# Redesigning a minibinder against an Acaryochloris Fur family regulator

The target is a Fur family transcriptional regulator from Acaryochloris, possibly just one domain of it: MQQQADKIIQTLKSKGVRVTPQRFAVYADLLARSDHPTAEQISSHFNQDVPTSSQATIYKTLQALRDVGLVREVLLEEGVCRYDANIDPHHHFRCQSCSEVEDIAWEQFQTPNFQGLRPGLQVNHYELTLHGYCDRCQSA

The starting design is an 82-residue minibinder: QSYYESLRYAFEYFKETNSDDPREAVLFLYQYIKVILKNNEKLSEKEKKELKKMLKDLKKALKNGTNEKEVLKKFRKIIMKQ

In silico complex, binder last:
């Protein structure tokens, strides 16, 4: 039986990343959650449990994971960087009241028609961000 | 059973690729066991209880900061015996 913990070590190793406790722990945490945390939220999570990592260490760890493509930055509001270990293409919904972010499957929307773009532009990538109110915030 | 084999390989892998700092080894083992508990639906209640006890001992060592080497020796014996 192969444990998820072993898969995490194998994944880090396959990317040429030395497995440190911080890299293992941060990557494992991001794989297990869907709330797209900020670096501060990740740091607070670990310090509530065991106070072992500075915010600077958390930022460096996230940078290392991003640089090898295991983690992506999710920039859905100005000045706020969020992180996601789901690197497969997908879209996002952001609630304008509670700021929670939800993944939307890529296939939920057909590829947009880019006919209105200037002819000299080559589009290599796109993603949609929907802004609105989640069901929890609408009932207020 | 199978989680002992995973723990053994992870412990040996960490030794080969990281510093000899006992605190880092304890932290790694702590985080590793947390992932096992969170993601393995097939663990028996006895196995979950054993892993939770290991977590408790490792967490105590991390909070106290004074007996990481002794906790590692204890867990190495347990893991290698299985």

The site on the target combines helical residues, including A5, D6, I9, K13, P21, F24 and A25, with loop residues R18 to T20 and D49 to T52. The starting binder meets it mainly with its first two helices. Nothing here is measured: the structures are predictions, and each binding outcome is computed from the modelled interface.

Each candidate is built on and compared with the baseline, meaning the best design so far.

## Candidate 1

The substitutions are S6→P + Y13→K + N18→G + L37→N. Binder S6 hydrogen-bonds to target D6, Y13 rests on target I9, K13 and V19, and N18 hydrogen-bonds to target R18 and the V19 backbone. L37 has no regular partner.

The set is predicted to be harmless, and the baseline stays. P6 and G18 lose their contacts, while the new lysine touches target I9 but sits near the like charge of target K13. The binder shifts, forming a salt bridge from its E16 to target K13 and packing its T17 on target V19 and T20, which may offset the losses.

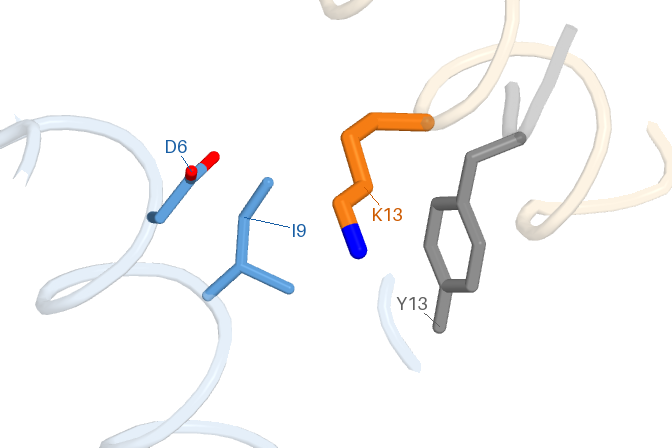
Binder Y13→K near target D6 and I9, with the old binder overlaid on the new pose, the old side chain gray, the new one orange and target residues blue. Throughout, dashed lines are the polar contacts of just the one model drawn; the text goes by what most predictions agree on, which may be fewer bonds.

## Candidate 2

Next comes A10→K + R23→Y + L27→A + K42→P. Binder L27 packs against target P21 and T52, and K42 against target M1. A10 and R23 only graze target I9 and P51, respectively.

Predicted affinity is lower. Although binder K10 gains a salt bridge to target D6, A27 no longer reaches target T52, and hydrogen bonds from binder S6 and N40 disappear. Shrinking the leucine may leave a gap, but its effect is not isolated.

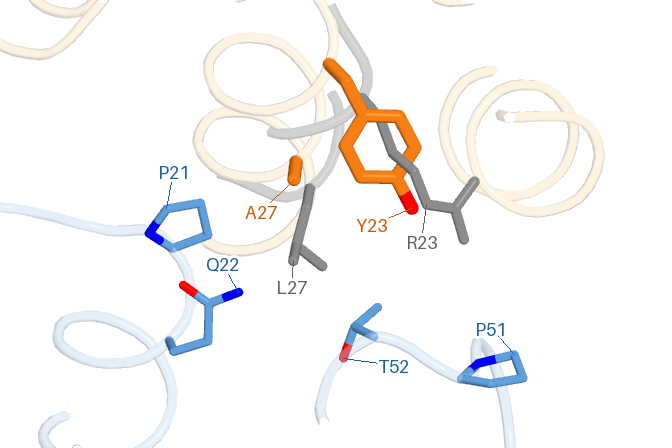
Binder L27→A and R23→Y beside target P21, Q22, P51 and T52.

## Candidate 3

In Y3→F + L62→F, the binder's tyrosine has no lasting target contact, and its leucine lies against target V50.

Predicted affinity is essentially unchanged, so neither substitution is kept. Binder F62 touches target T52 as well as V50. There seems to be room for a ring here, with no evident reward.

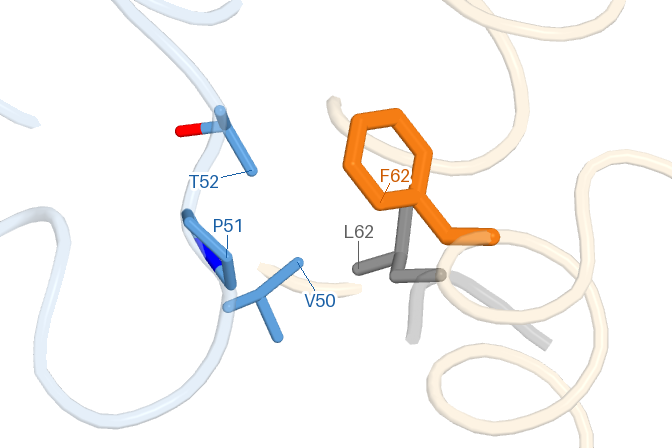
Binder L62→F with target V50, P51 and T52.

## Candidate 4

This candidate carries S2→D + R23→I + E24→I + Y32→H. Binder Y32 covers target A5, I9 and F24 and hydrogen-bonds to D6. Binder E24 touches target P21, R23 brushes target P51, and S2 has no steady partner.

The combination is predicted to be very harmful. No reliable bound arrangement emerges, so the new contacts are unknown. A smaller, polar histidine might cover the hydrophobic patch poorly, though the other substitutions could also be responsible.

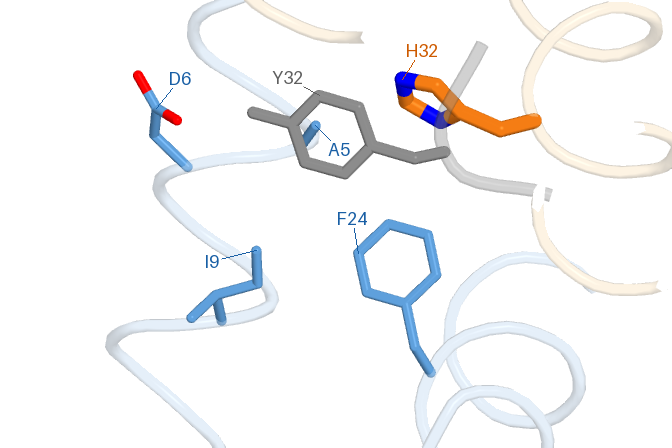
Binder Y32→H and target A5, D6, I9 and F24.

## Candidate 5

F14→A + V35→D changes two hydrophobic binder residues: F14 sits on target P21, and V35 against target Q4, A5 and F24.

The pair is predicted to destabilize the complex. Binder A14 loses the proline contact. D35 hydrogen-bonds to the backbone of target A5 and still touches F24, but places a charge against a nonpolar surface, where shedding water is costly. Either change could explain the decline.

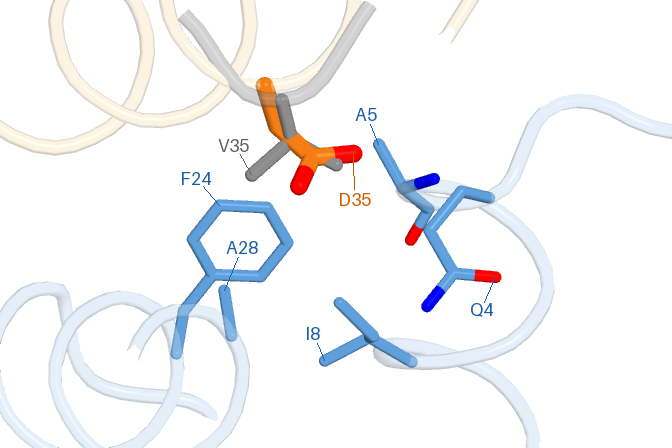
Binder V35→D among target Q4, A5, I8, F24 and A28.

## Candidate 6

Here the change is L27→Y + V35→Q. Binder L27 contacts target P21 and T52, while V35 contacts target Q4, A5 and F24.

Again, predicted affinity is lower. Binder Y27 keeps both partners and adds a hydrogen bond to target T52. Q35 trades target Q4 and A5 for A28, and binder F28 loses target V19. The extra hydrogen bond apparently cannot make up for the altered packing.

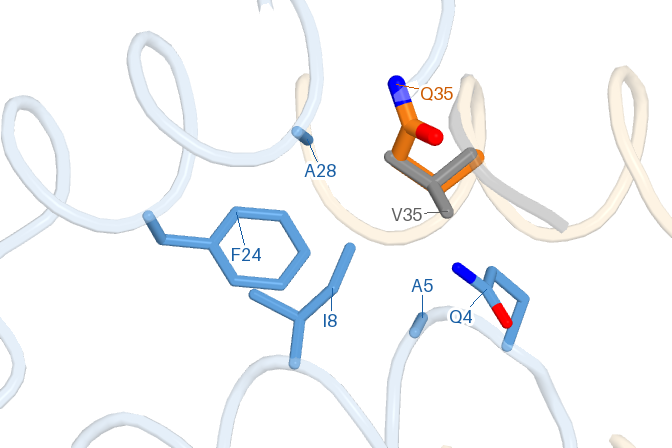
Binder V35→Q alongside target Q4, A5, I8, F24 and A28.

## Candidate 7

The substitutions are S2→W + E24→K + F28→E + K34→S. Binder F28 nestles among target I9, V19, P21 and F24. Binder E24 touches target P21, K34 forms a salt bridge with target D49, and S2 is free of regular contacts.

This is predicted to destabilize the complex severely, and the binder cannot be placed with confidence. Putting a carboxylate into the hydrophobic center is a likely cause, although the loss of lysine at 34 may contribute.

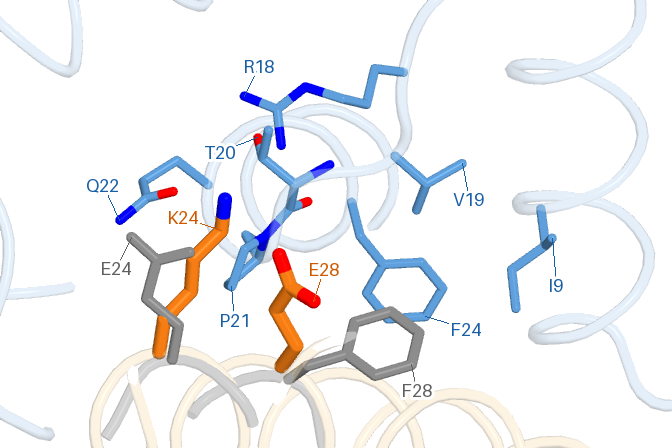
Binder F28→E and E24→K, overlaid on the earlier design's pose, near target I9, R18, V19, P21 and F24.

## Candidate 8

With T17→H + Q31→E, the outgoing threonine skims target R18 and V19, and the glutamine packs on target F24 and A25.

The pair is predicted to be helpful and becomes the baseline. Binder H17 only grazes target R18, whereas E31 keeps the glutamine's partners and also reaches target F46. That broader packing may explain the gain, but neither substitution is tested alone.

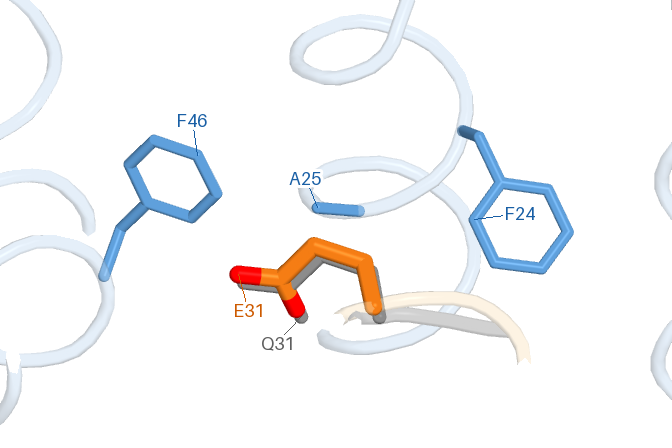
Binder Q31→E with target F24, A25 and F46.

## Candidate 9

Next is S2→Q + Y9→G + Y13→V + H17→Y. In this baseline, binder Y9 hydrogen-bonds to target K13, and Y13 packs on target K13 and V19. S2 and H17 lightly touch target Q3 and R18, respectively.

The set is predicted to be harmful. Binder G9 loses its contact, and V13 lies on target I9 and V19. Y17 spreads over target R18, T20 and P21, but binder F14 leaves P21 and binder N18 loses its hydrogen bonds. The new ring may displace useful neighbors, and glycine may also loosen the helix.

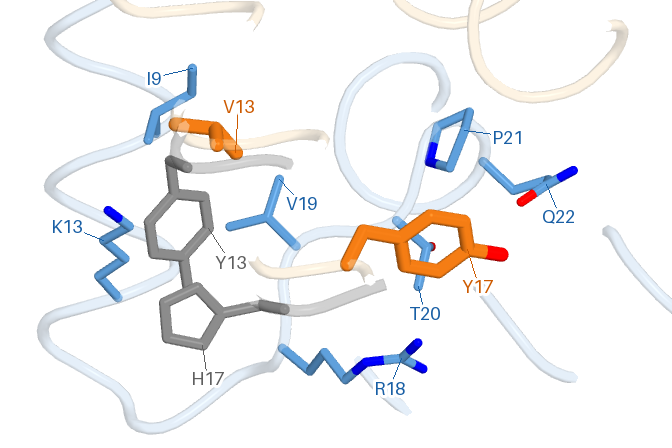
Binder Y13→V and H17→Y near target I9, K13 and R18 through Q22.

## Candidate 10

S6→P + V35→F replaces the binder serine bonded to target D6 and the valine resting on target Q4, A5 and F24.

Predicted affinity is much lower. Binder P6 touches target Q2, and F35 adds target I8 and A28 to the valine's partners. Elsewhere, binder E31 loses target F24, N39 loses target Q4, and N18 loses its bond to the target V19 backbone. Since candidate 1 tolerates the proline, an oversized ring wedging the interface apart is the likelier explanation.

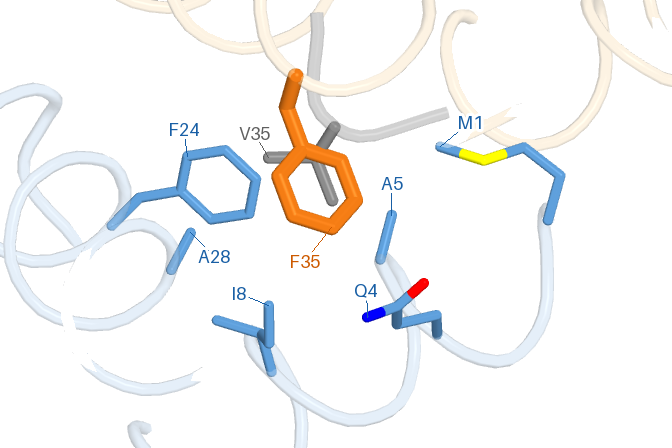
Binder V35→F among target M1, Q4, A5, I8, F24 and A28.

## Candidate 11

In S2→K + Y13→K, binder S2 has only a glancing contact with target Q3, while Y13 lies across target K13 and V19.

These substitutions are predicted to destabilize the complex. Binder K2 has no steady partner, and the lysine at 13 loses target V19 while touching target K13. Lost packing and charge repulsion are plausible costs. Candidate 1 absorbs the same lysine, but with different accompanying changes and a shifted pose.

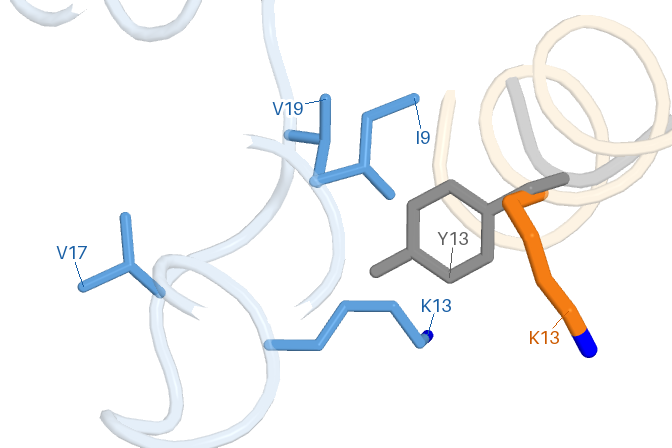
Binder Y13→K beside target I9, K13, V17 and V19.

## Candidate 12

This candidate combines Y13→W + E24→Y + F28→Y + L62→I. Binder Y13 contacts target K13 and V19, F28 contacts target V19, P21 and F24, and L62 contacts target V50. E24 brushes target P21 and Q22.

The result is predicted to be very harmful, with no trustworthy model of the complex. Three larger side chains on the same face could cause crowding, but there are no contacts to confirm it.

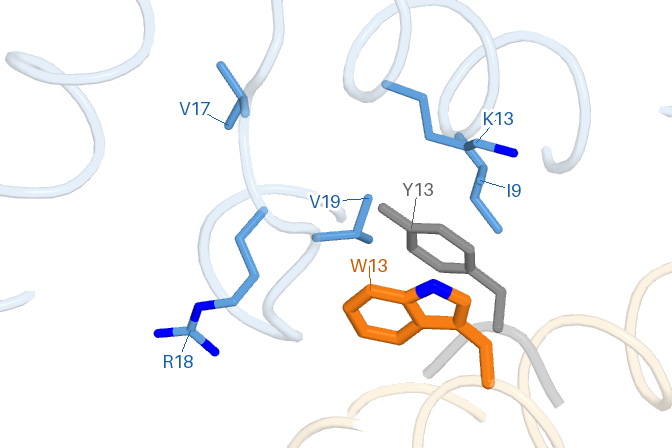
Binder Y13→W, overlaid on the earlier design's pose, with target I9, K13, V17, R18 and V19.

## Candidate 13

For F28→Y + N40→I, the binder's phenylalanine starts out against target V19, P21 and F24, and its asparagine hydrogen-bonds to target Q3.

Predicted affinity falls sharply. Binder Y28 retains the same partners, and I40 touches target Q3 without the hydrogen bond. The contacts hardly explain so large a drop. Burying a hydroxyl in the nonpolar center is one possibility, consistent with candidate 12.

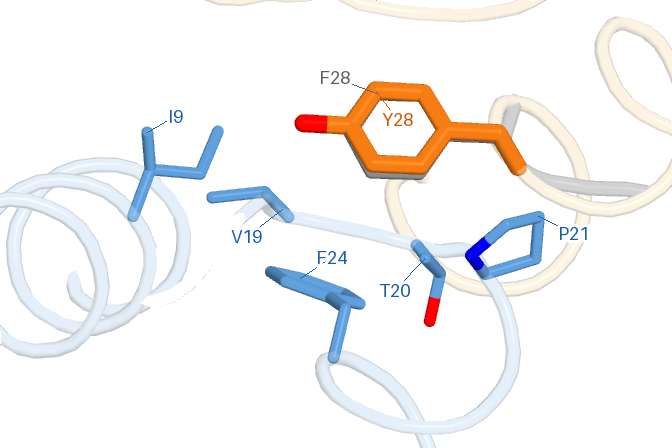
Binder F28→Y surrounded by target I9, V19, T20, P21 and F24.

## Candidate 14

F14→W + F28→M + Y30→E + Y32→V replaces four binder aromatics. F14 touches target P21, and F28 touches target V19, P21 and F24. Y30 hydrogen-bonds to target D49, while Y32 covers target A5, I9 and F24 and bonds to D6.

The set is predicted to destabilize the complex greatly, leaving the binder's position uncertain. Removing the rings at 28 and 32 probably weakens central packing, and binder E30 could repel target D49.

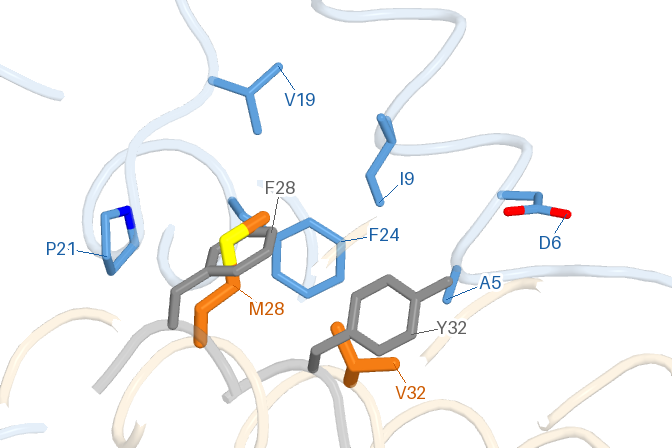
Binder F28→M and Y32→V with target A5, D6, I9, V19, P21 and F24.

## Candidate 15

The substitutions are S6→P + Y9→E + E47→D + K74→L. Binder S6 and Y9 hydrogen-bond to target D6 and K13, respectively. E47 and K74 make no lasting target contact.

Predicted affinity is higher, and all four pass into the baseline. Binder P6 packs on target D6, while E9, D47 and L74 have no steady partners. Binder A10 now packs on target I9 and E24 hydrogen-bonds to target Q22, although Y32 loses its bond to target D6. Better seating of the helices may be responsible, but no single substitution can be credited.

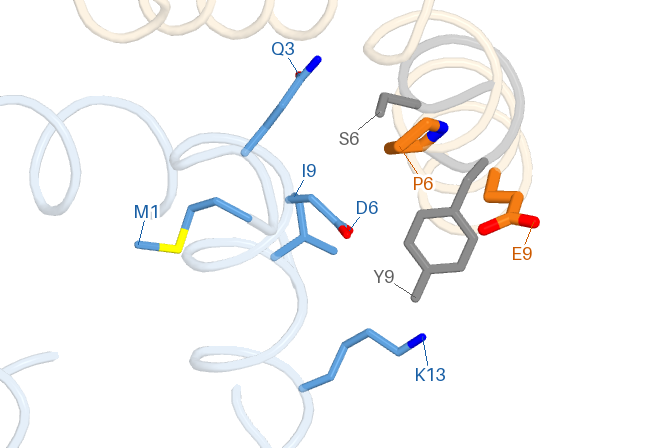
Binder S6→P and Y9→E near target M1, Q3, D6, I9 and K13.

## Candidate 16

N67→K + K77→E alters a binder loop and the fourth helix, at positions with no regular target contact.

The pair is predicted to be harmless but brings no gain, so it is dropped. Neither new residue engages the target. The contacts of binder A10 with target I9 and binder E24 with target Q22 vanish, suggesting that they are not essential.

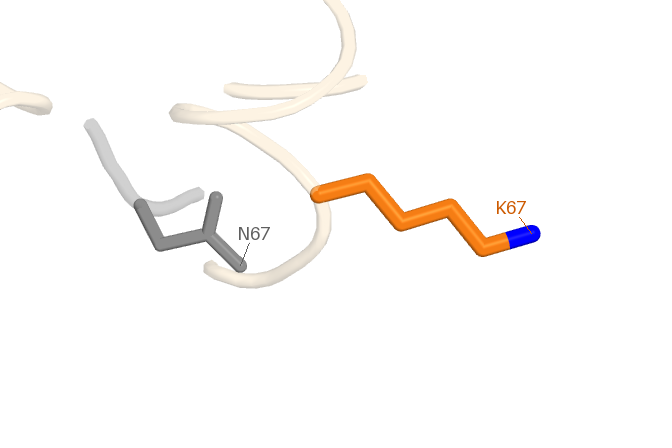
Binder N67→K, with the old binder overlaid on the new pose and no target residue close enough to draw.

## Candidate 17

In Y3→S + L27→I, binder Y3 just reaches target Q3, and L27 packs on target P21 and T52.

This is predicted to be very harmful. Binder S3 makes no steady contact, while I27 keeps the leucine's partners. Binder P6, A10 and E24 lose contacts with target D6, I9 and Q22. Isoleucine's branching might disturb the fit, or the tyrosine might support the binder's fold, but the contacts leave the size of the drop unexplained.

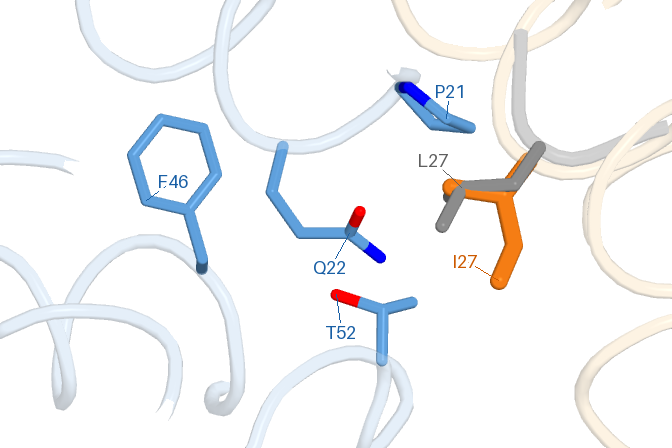
Binder L27→I beside target P21, Q22, F46 and T52.

## The best design and what the target wants

Candidate 15 is the best overall, carrying S6→P + Y9→E + T17→H + Q31→E + E47→D + K74→L relative to the start. Its interface is confidently modelled, and its predicted affinity is higher than the starting design's.

The final sequence is: QSYYEPLREAFEYFKEHNSDDPREAVLFLYEYIKVILKNNEKLSEKDKKELKKMLKDLKKALKNGTNEKEVLKLFRKIIMKQ

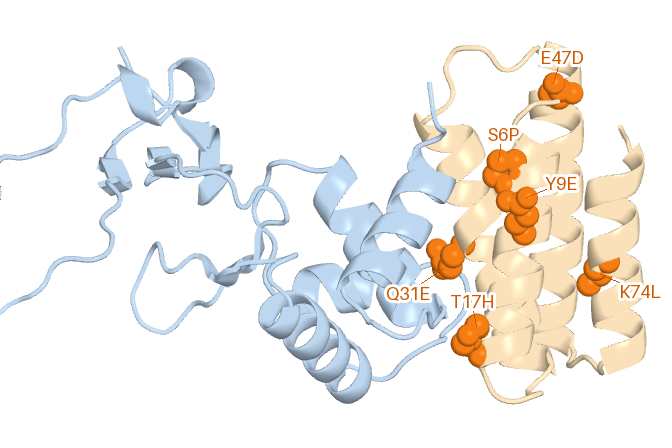
The whole final complex, with the target pale blue, the binder pale orange and side chains that differ from the start as orange spheres.

The predictions favor a closely fitted hydrophobic center over target A5, I9, V19, P21 and F24. On the binder, that means phenylalanine at 28, tyrosine at 32, compact valine at 35 and leucine at 27, flanked by the rings of Y13 and F14. Every candidate changing 27, 28, 32 or 35 has lower predicted affinity, though each also carries other substitutions.

Around that center, the models favor binder E31 against target F24, A25 and F46, N18 hydrogen-bonding to the target R18 and V19 loop, and K59 pairing with target D49. Binder positions 62, 67 and 77 appear more forgiving.

The predictions argue against a charge or hydroxyl at binder position 28, a polar or bulky residue at 35, and smaller side chains at 27 or 32. Even similar residues deserve caution in the center, and an added contact is no sure gain when its neighbors lose theirs.